A tyrosine on one strand of the bacterial putative septation protein SpoVG lies at the centre of the site targeted here by a nanobody. Every structure and change in binding described below is a computational prediction, not an observation.

Target sequence: MEITEIRIHLRNEERLKAFATVTFDNTFVVHNMKIVNGNKGLIVCMPSRKIKDGTYKDIAHPITNEFRSKLENAVIKEYEKALKEQGSSAAAQKK

Starting nanobody: QVQLQESGGGLVQAGGSLRLSCAKSGRVSYIYSVGWFRQAPGKEREFVAAITRSGLYTNYADSVKGRFTILRDKGMNTAYLQMNSLEPEDTAVYYCAAFAIGSDSKGYETFWGQGTQVTVSS

Predicted complex (target, then binder):
């Protein structure tokens, strides 16, 4: 299973840094993944839904540790790239 | 496997405050949310509060909104329930719940603590 596209939507808040949309094998997409600033660095959270009993449930998730690491690393890498591009675009626009 | 241990319960006068703690151990990295529930004698277990792993979303039962606050640390190792302005109707056994990806990594599992008694005297 290949990660074929990652789109980052920057929020730049204290906790919520960005949303991510991830496309797999050019055929399947997961929306509303989150990059969040934790106490010890960035964490990647899966999309979740509030359910009838008032609690929350992740609605999509990796099922192997190997793929979880691959996905999280790829999302964080793309987030960092988007941050650098935002800084460069802002500077160019001001010129 | 996730093991849960509640603490911080006890007897308190109406209007008082308590802080419950829920220590989690085991496969804590697979926890995506935590919650608190309570059960009074002769009643069904009811929802109190929940928080996501991200900390971005919280939910509260209407009966405790504005009085109770759910908190967690980053690693989901310890969750807290700050209970203020306690009323006799808050008397119950309080249970911590951890909502996790199951041990087979395909399904969902819920882990419960053994409960801690909160008694609010009038």
């Amino acid at each position: 299973m290949e990660i074929t596209e990652i789109r980052i939507h920057l929020r730049n808040e204290e906790r919520l840094k960005a949303f991510a949309t991830v496309t797999f094998d050019n055929t399947f997409v997961v929306h509303n993944m989150k990059i969040v600033n934790g106490n010890k660095g960035l964490i990647v959270c899966m999309p979740s839904r509030k359910i009838k009993d008032g609690t929350y449930k992740d609605i999509a998730h990796p099922i192997t540790n190997e793929f979880r690491s691959k996905l999280e690393n790829a999302v964080i890498k793309e987030y960092e790239k988007a941050l650098k591009e935002q800084g460069s675009s802002a500077a160019a626009q001001k010129k | 496997q996730v093991q849960l241990q509640e603490s911080g319960g006890g007897l308190v006068q109406a209007g008082g405050s308590l802080r419950l703690s829920c220590a989690k151990s085991g496969r804590v990295s697979y926890i995506y949310s935590v919650g608190w529930f309570r059960q009074a004698p002769g009643k069904e277990r009811e929802f109190v509060a929940a928080i996501t792993r991200s900390g971005l979303y919280t939910n509260y039962a209407d009966s405790v909104k504005g009085r109770f606050t759910i908190l967690r640390d980053k690693g989901m190792n310890t969750a807290y329930l700050q209970m203020n302005s306690l009323e006799p109707e808050d008397t119950a056994v309080y249970y911590c719940a951890a909502f996790a990806i199951g041990s087979d990594s395909k399904g969902y599992e819920t882990f419960w603590g053994q409960g801690t008694q909160v008694t609010v005297s009038s």

Numbering is sequential along each chain, not an antibody scheme, and residues are the binder's unless marked as the target's. The central tyrosine, target Tyr56, is initially surrounded by CDR1 and CDR2, while CDR3 reaches target His61 and Ile63. Each round modifies the best design so far, and its swaps are kept only if the prediction improves.

## Round 1: positions 50, 59 and 101

With lysine in place of Ala50, tyrosine in place of Asn59 and threonine in place of Ile101, predicted affinity falls sharply. No reliable pose emerges. Ala50 and Asn59 both lie against target Tyr56, so larger side chains may crowd it.

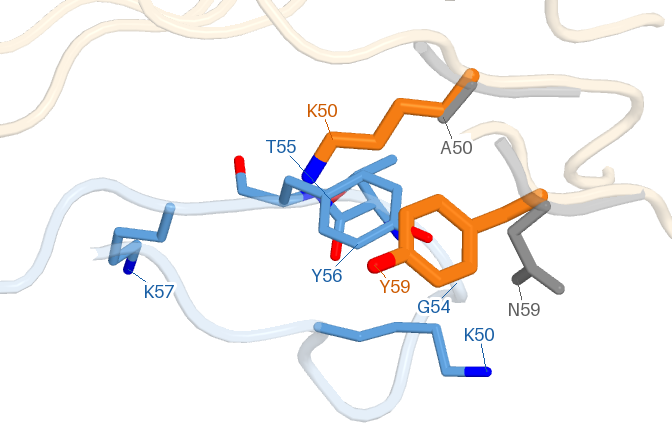
Lys50 and Tyr59 overlaid on the earlier pose near target Thr55 and Tyr56, with old side chains gray, new ones orange and target residues blue. The close-ups each come from a single predicted structure, whose polar contacts are dashed; the text goes by what most predictions agree on, which may be fewer bonds.

## Round 2: position 99

Tyrosine in place of Phe99 makes the modelled interaction much weaker. The CDR3 phenylalanine rests on target Thr55, and adding a hydroxyl leaves no dependable pose, perhaps because the longer ring system fits poorly.

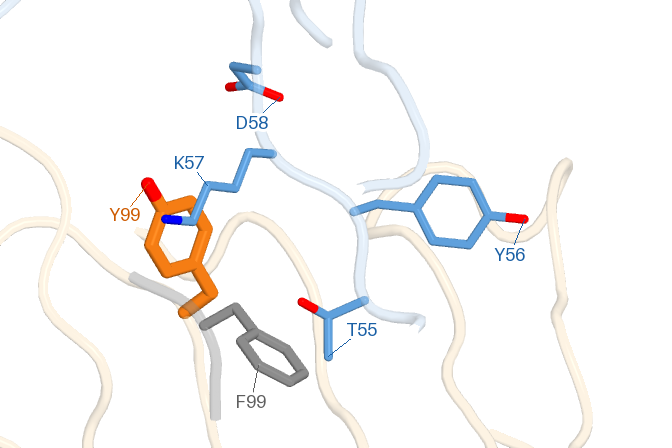
Tyrosine in place of Phe99, near target Thr55 and Lys57.

## Round 3: position 58

Tyrosine in place of Thr58 leaves predicted affinity about level. This CDR2 residue hydrogen-bonds to target Tyr56 through its backbone, which either side chain allows.

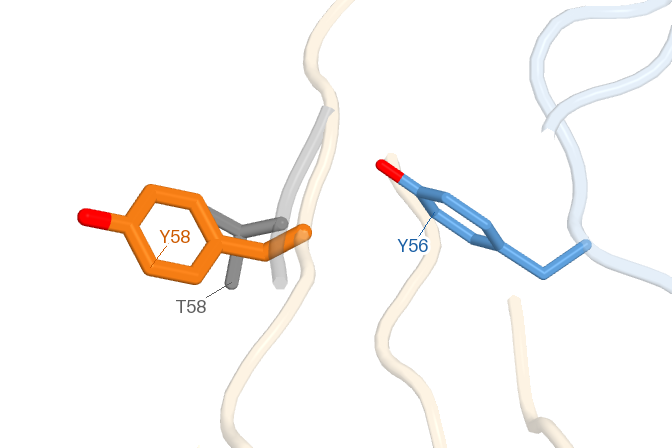
Tyrosine in place of Thr58, beside target Tyr56.

## Round 4: positions 33, 101 and 105

Leucine in place of Ser33, proline in place of Ile101 and threonine in place of Ser105 come out far behind in the prediction. The original residues touch target Tyr56, His61 and Ile63, respectively. The variant's placement is uncertain, though leucine may crowd the tyrosine and proline may distort CDR3.

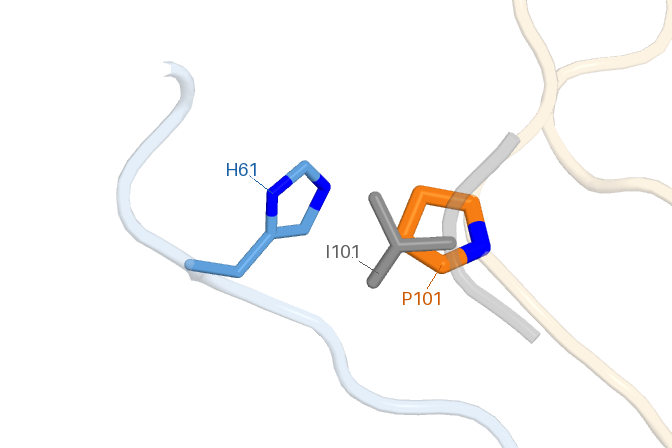
Pro101 overlaid on the earlier pose, near target His61.

## Round 5: positions 28, 53 and 58

A variant with isoleucine in place of Val28, tyrosine in place of Arg53 and isoleucine in place of Thr58 badly underperforms in silico. Val28 has no steady contact and Arg53 only grazes target Ile43 to Cys45. Without a trustworthy pose, the cause stays open.

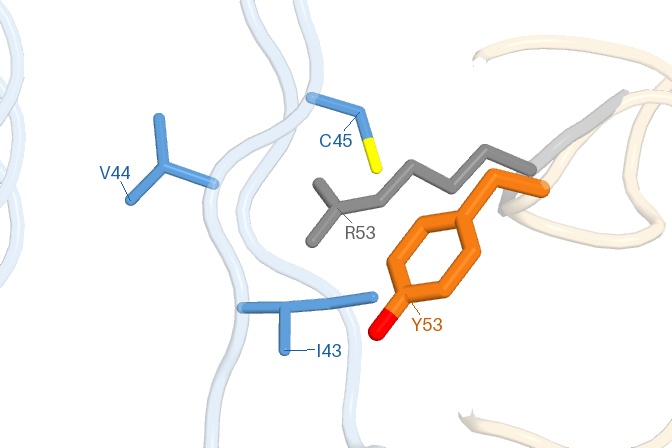
Tyr53 overlaid on the earlier pose, near target Ile43, Val44 and Cys45.

## Round 6: positions 32, 57 and 107

With serine in place of Tyr32, arginine in place of Tyr57 and glutamate in place of Gly107, predicted affinity rises. Arg57 keeps the contact with target Tyr56 and adds a hydrogen bond to the backbone of target Ser48. Ser32 touches less than the old ring, but its neighbour Ser33 now bonds to the backbone of target Tyr56. Glu107 makes no steady contact. The new polar contacts may explain the gain, and all three swaps carry forward.

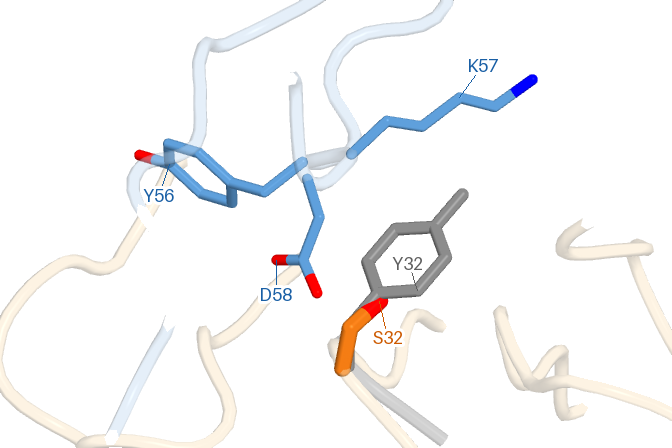
Serine in place of Tyr32, near target Tyr56, Lys57 and Asp58.

## Round 7: position 99

Lysine in place of Phe99 comes out ahead in the prediction. The ring, by now against target Lys57, gives way to a flexible chain that lies along target Thr55 and forms a salt bridge with target Asp53. A charged tip apparently suits this polar pocket, and Lys99 is kept.

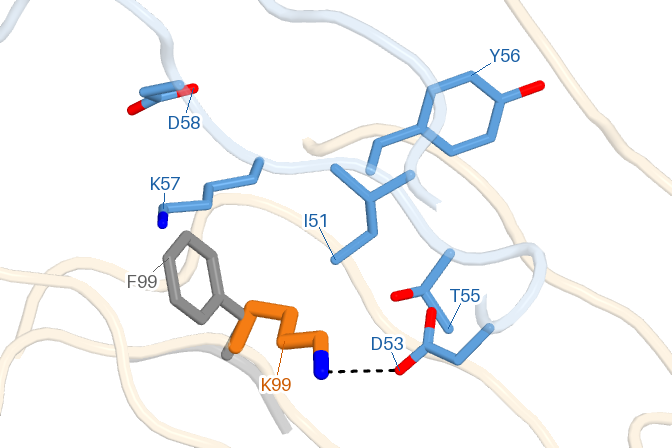
Lysine in place of Phe99, near target Asp53, Thr55 and Lys57.

## Round 8: positions 30, 57 and 106

The modelled interaction gets far weaker with lysine in place of Tyr30, lysine in place of Arg57 and proline in place of Lys106. No pose is convincing. The swaps remove residues that contact target Arg68, Ser48 and Ile63, and Lys30 could bring a repelling charge toward that arginine.

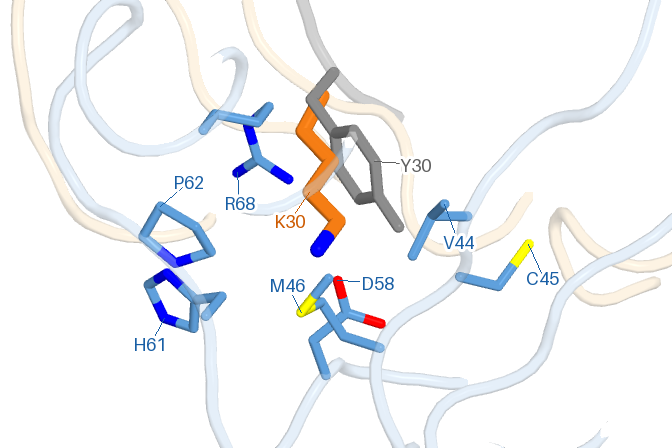
Lys30 overlaid on the earlier pose, near target Met46 and Arg68.

## Round 9: positions 32, 57 and 99

Tyrosine in place of Ser32, glutamate in place of Arg57 and tyrosine in place of Lys99 together lower predicted affinity. Each costs a polar link to the target: position 32 to the Tyr56 backbone, 57 to Ser48 and 99 to Asp53. Surface contact alone seems not to compensate.

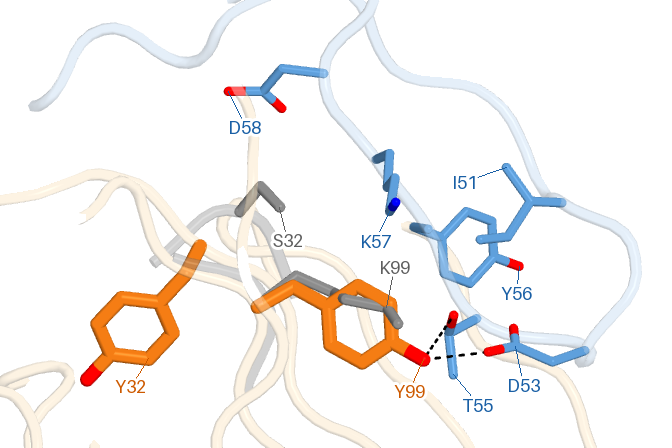
Tyrosines in place of Ser32 and Lys99, near target Asp53, Thr55 and Tyr56.

## Round 10: positions 30, 33 and 53

With phenylalanine in place of Tyr30, threonine in place of Ser33 and tyrosine in place of Arg53, the design falls far behind in the prediction. Phe30 still meets target Arg68 but loses the hydrogen bond to the backbone of target Met46, and Tyr53 trades target Cys45 for Ile43. Thr33 keeps its bond, yet Ala50 and Thr58 lose their hold on target Tyr56, suggesting a disturbed core.

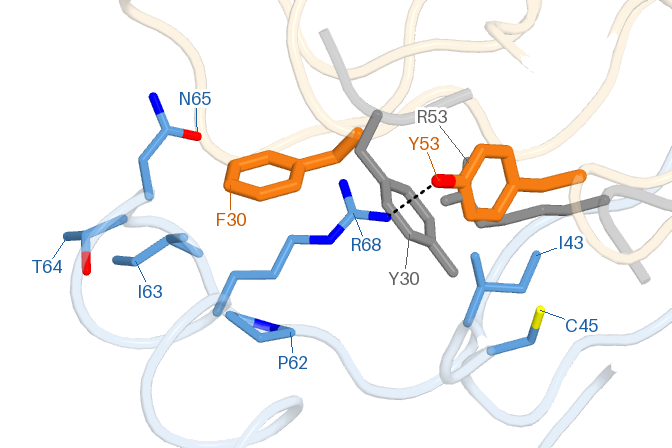
Phe30 and Tyr53, near target Ile43, Cys45, Asn65 and Arg68.

## Round 11: positions 28, 35 and 101

Isoleucine in place of Val28, serine in place of Gly35 and glutamine in place of Ile101 strengthen the modelled interaction. Where Ile101 only brushed the target, the Gln101 amide hydrogen-bonds to target Arg68 and the backbone of target Ile63. Tyr108 also gains a bond to target Arg68, and Lys99 to target Thr55. Ile28 and Ser35 make little or no contact, so glutamine is the likeliest contributor, though it is not tested alone. All three are retained.

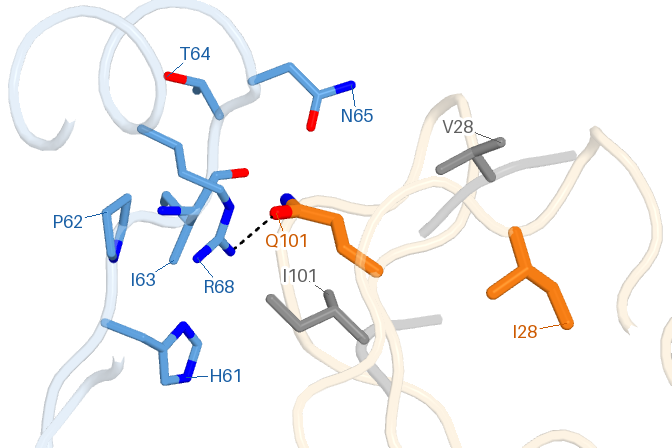
The Gln101 and Ile28 swaps, with target His61, Ile63 and Arg68.

## Round 12: positions 105, 106 and 110

Predicted affinity drops steeply with aspartate in place of Ser105, threonine in place of Lys106 and aspartate in place of Thr110. These CDR3 positions at most skim target Ile63, so their contacts do not explain why the pose becomes unreliable.

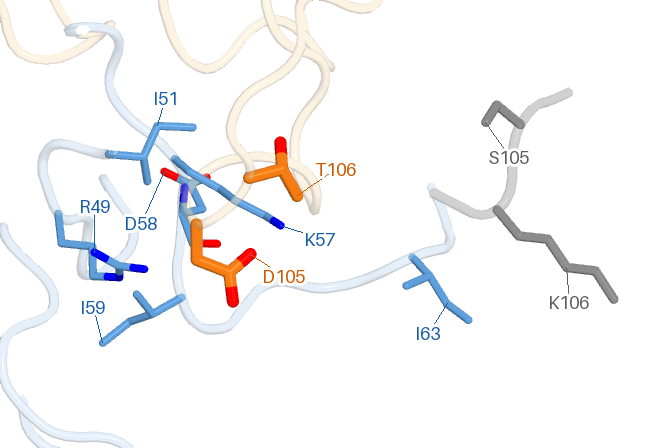
Asp105 and Thr106 overlaid on the earlier pose, near target Ile63.

## Round 13: positions 102, 105 and 106

Aspartate in place of Gly102, aspartate in place of Ser105 and threonine in place of Lys106 perform about as well in silico as the best design so far. Asp105 reaches target Thr64, while Asp102 stays clear. Tolerance of the repeated pair casts suspicion on Asp110 in round 12.

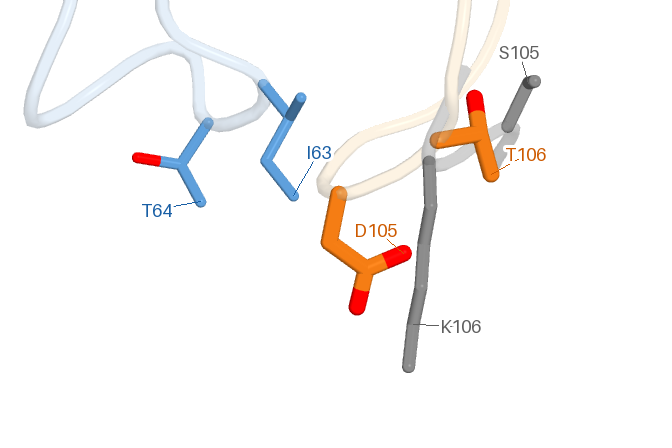
Asp105 and Thr106 near target Ile63 and Thr64, with the old binder overlaid on the new pose.

## Round 14: positions 33, 50 and 53

With leucine in place of Ser33, serine in place of Ala50 and valine in place of Arg53, the design underperforms heavily in silico. Its binding mode is unresolved. The swaps alter small residues against target Tyr56 and the arginine against target Cys45, and any could be responsible.

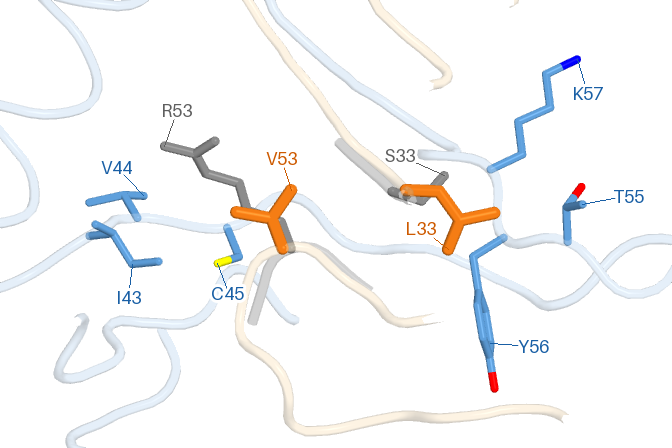
Leu33 and Val53 overlaid on the earlier pose, near target Cys45 and Tyr56.

## Round 15: positions 100, 105 and 106

Glycine in place of Ala100, aspartate in place of Ser105 and threonine in place of Lys106 leave the modelled interaction essentially unchanged. Thr106 sits closer against target Ile63 than the lysine did, without evident benefit.

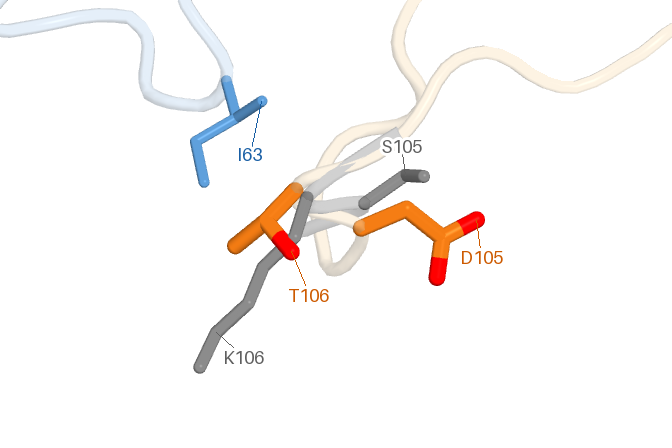
Asp105 and Thr106, beside target Ile63.

## Round 16: position 100

On its own, glycine in place of Ala100 also holds predicted affinity steady. Neither residue makes lasting contact with the target.

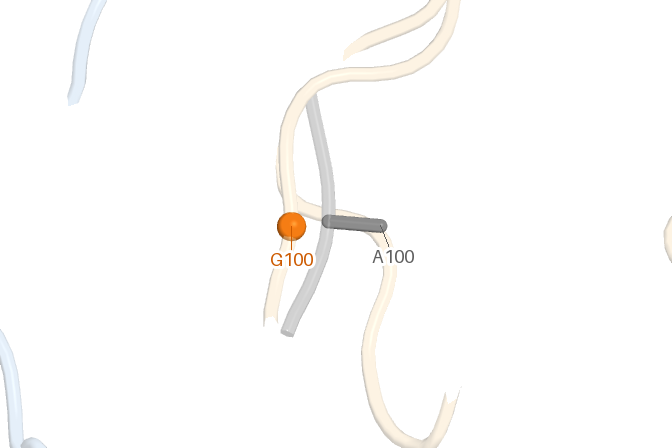
Glycine in place of Ala100, with no target residue close enough to draw.

## Round 17: positions 28, 35 and 57

Valine in place of Ile28, glycine in place of Ser35 and tyrosine in place of Arg57, all reversions, come out behind in the prediction. Tyr57 touches target Lys34 and Tyr56 but loses the hydrogen bonds to target Ser48. Those bonds may outweigh the arginine's unfavorable closeness to target Lys34. Lys99 also exchanges its bond to target Thr55 for the salt bridge with target Asp53.

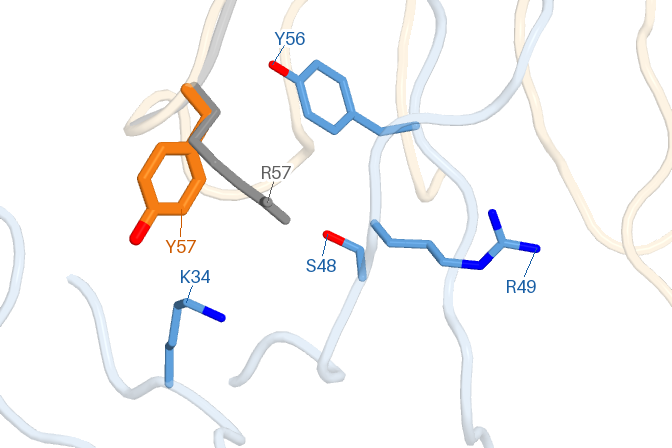
Tyrosine in place of Arg57, near target Lys34, Ser48 and Tyr56.

## Round 18: positions 53, 54 and 59

The modelled interaction weakens greatly with valine in place of Arg53, lysine in place of Ser54 and aspartate in place of Asn59. No credible pose remains. The first two originals rest on target Cys45, where lysine may be too bulky, and aspartate lacks the amide that plausibly bonds to the backbone of target Gly54.

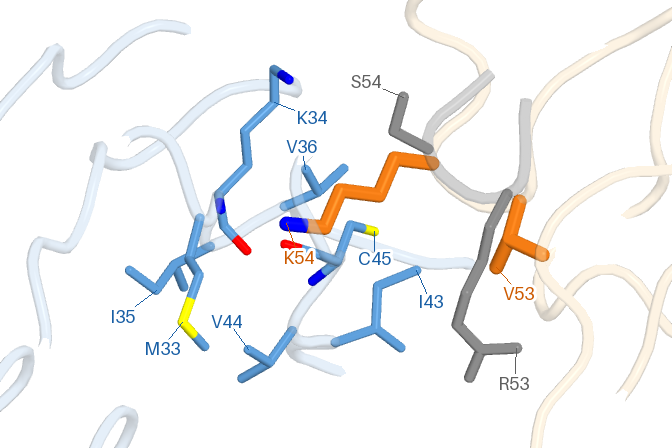
Val53 and Lys54 overlaid on the earlier pose, near target Val36, Ile43 and Cys45.

## Round 19: positions 30, 33 and 108

With leucine in place of Tyr30, phenylalanine in place of Ser33 and histidine in place of Tyr108, predicted affinity falls a long way. The pose is again uncertain. Both tyrosines contacting target Arg68 are gone, and a bulky ring may not fit beside target Tyr56.

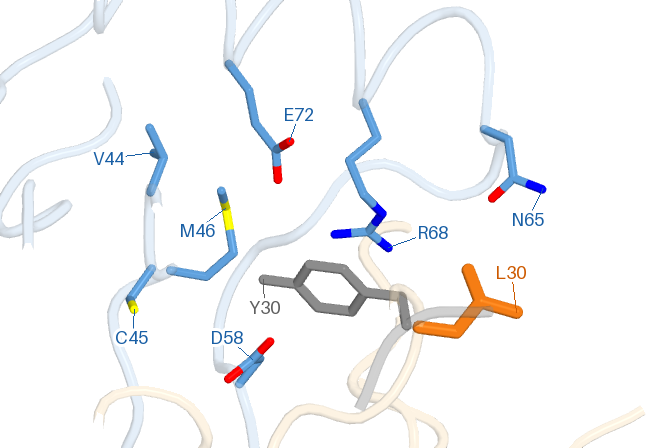
Leu30 overlaid on the earlier pose, near target Met46, Asn65 and Arg68.

## What the target wants

The best design overall comes from round 11 and far outperforms the start in silico, with a confidently modelled interface. It carries Ile28, Ser32, Ser35, Arg57, Lys99, Gln101 and Glu107.

Final nanobody: QVQLQESGGGLVQAGGSLRLSCAKSGRISYISSVSWFRQAPGKEREFVAAITRSGLRTNYADSVKGRFTILRDKGMNTAYLQMNSLEPEDTAVYYCAAKAQGSDSKEYETFWGQGTQVTVSS

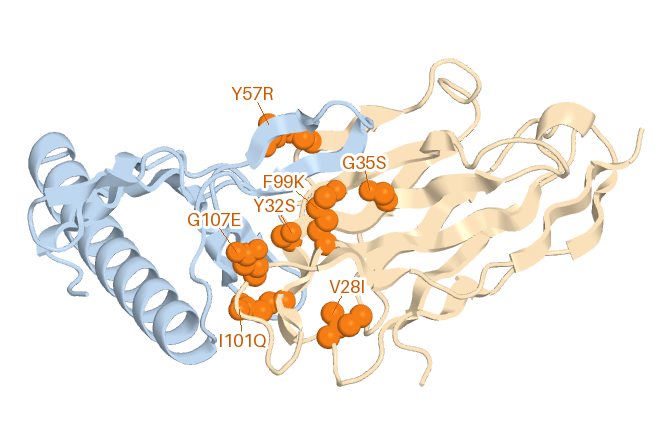
The final complex, with the target pale blue, the binder pale orange and side chains that differ from the start as orange spheres.

The predictions favor a close fit around target Tyr56, with small residues at 33 and 50, asparagine at 59 and a backbone hydrogen bond from 58. Around this core they favor long polar side chains: arginine at 57 for target Ser48, lysine at 99 for target Thr55 and the Tyr56 backbone, and glutamine at 101 for target Ile63 and Arg68. Tyrosines at 30 and 108 also engage target Arg68, while Arg53 and Ser54 cover target Cys45. Positions 100, 102, 105 and 106 appear tolerant.

The predictions disfavor tyrosine at 99, bulk at 33, and replacing Tyr30, Arg53 or Arg57. Of these, only position 99 is tested alone, so the rest is inferred from combined swaps.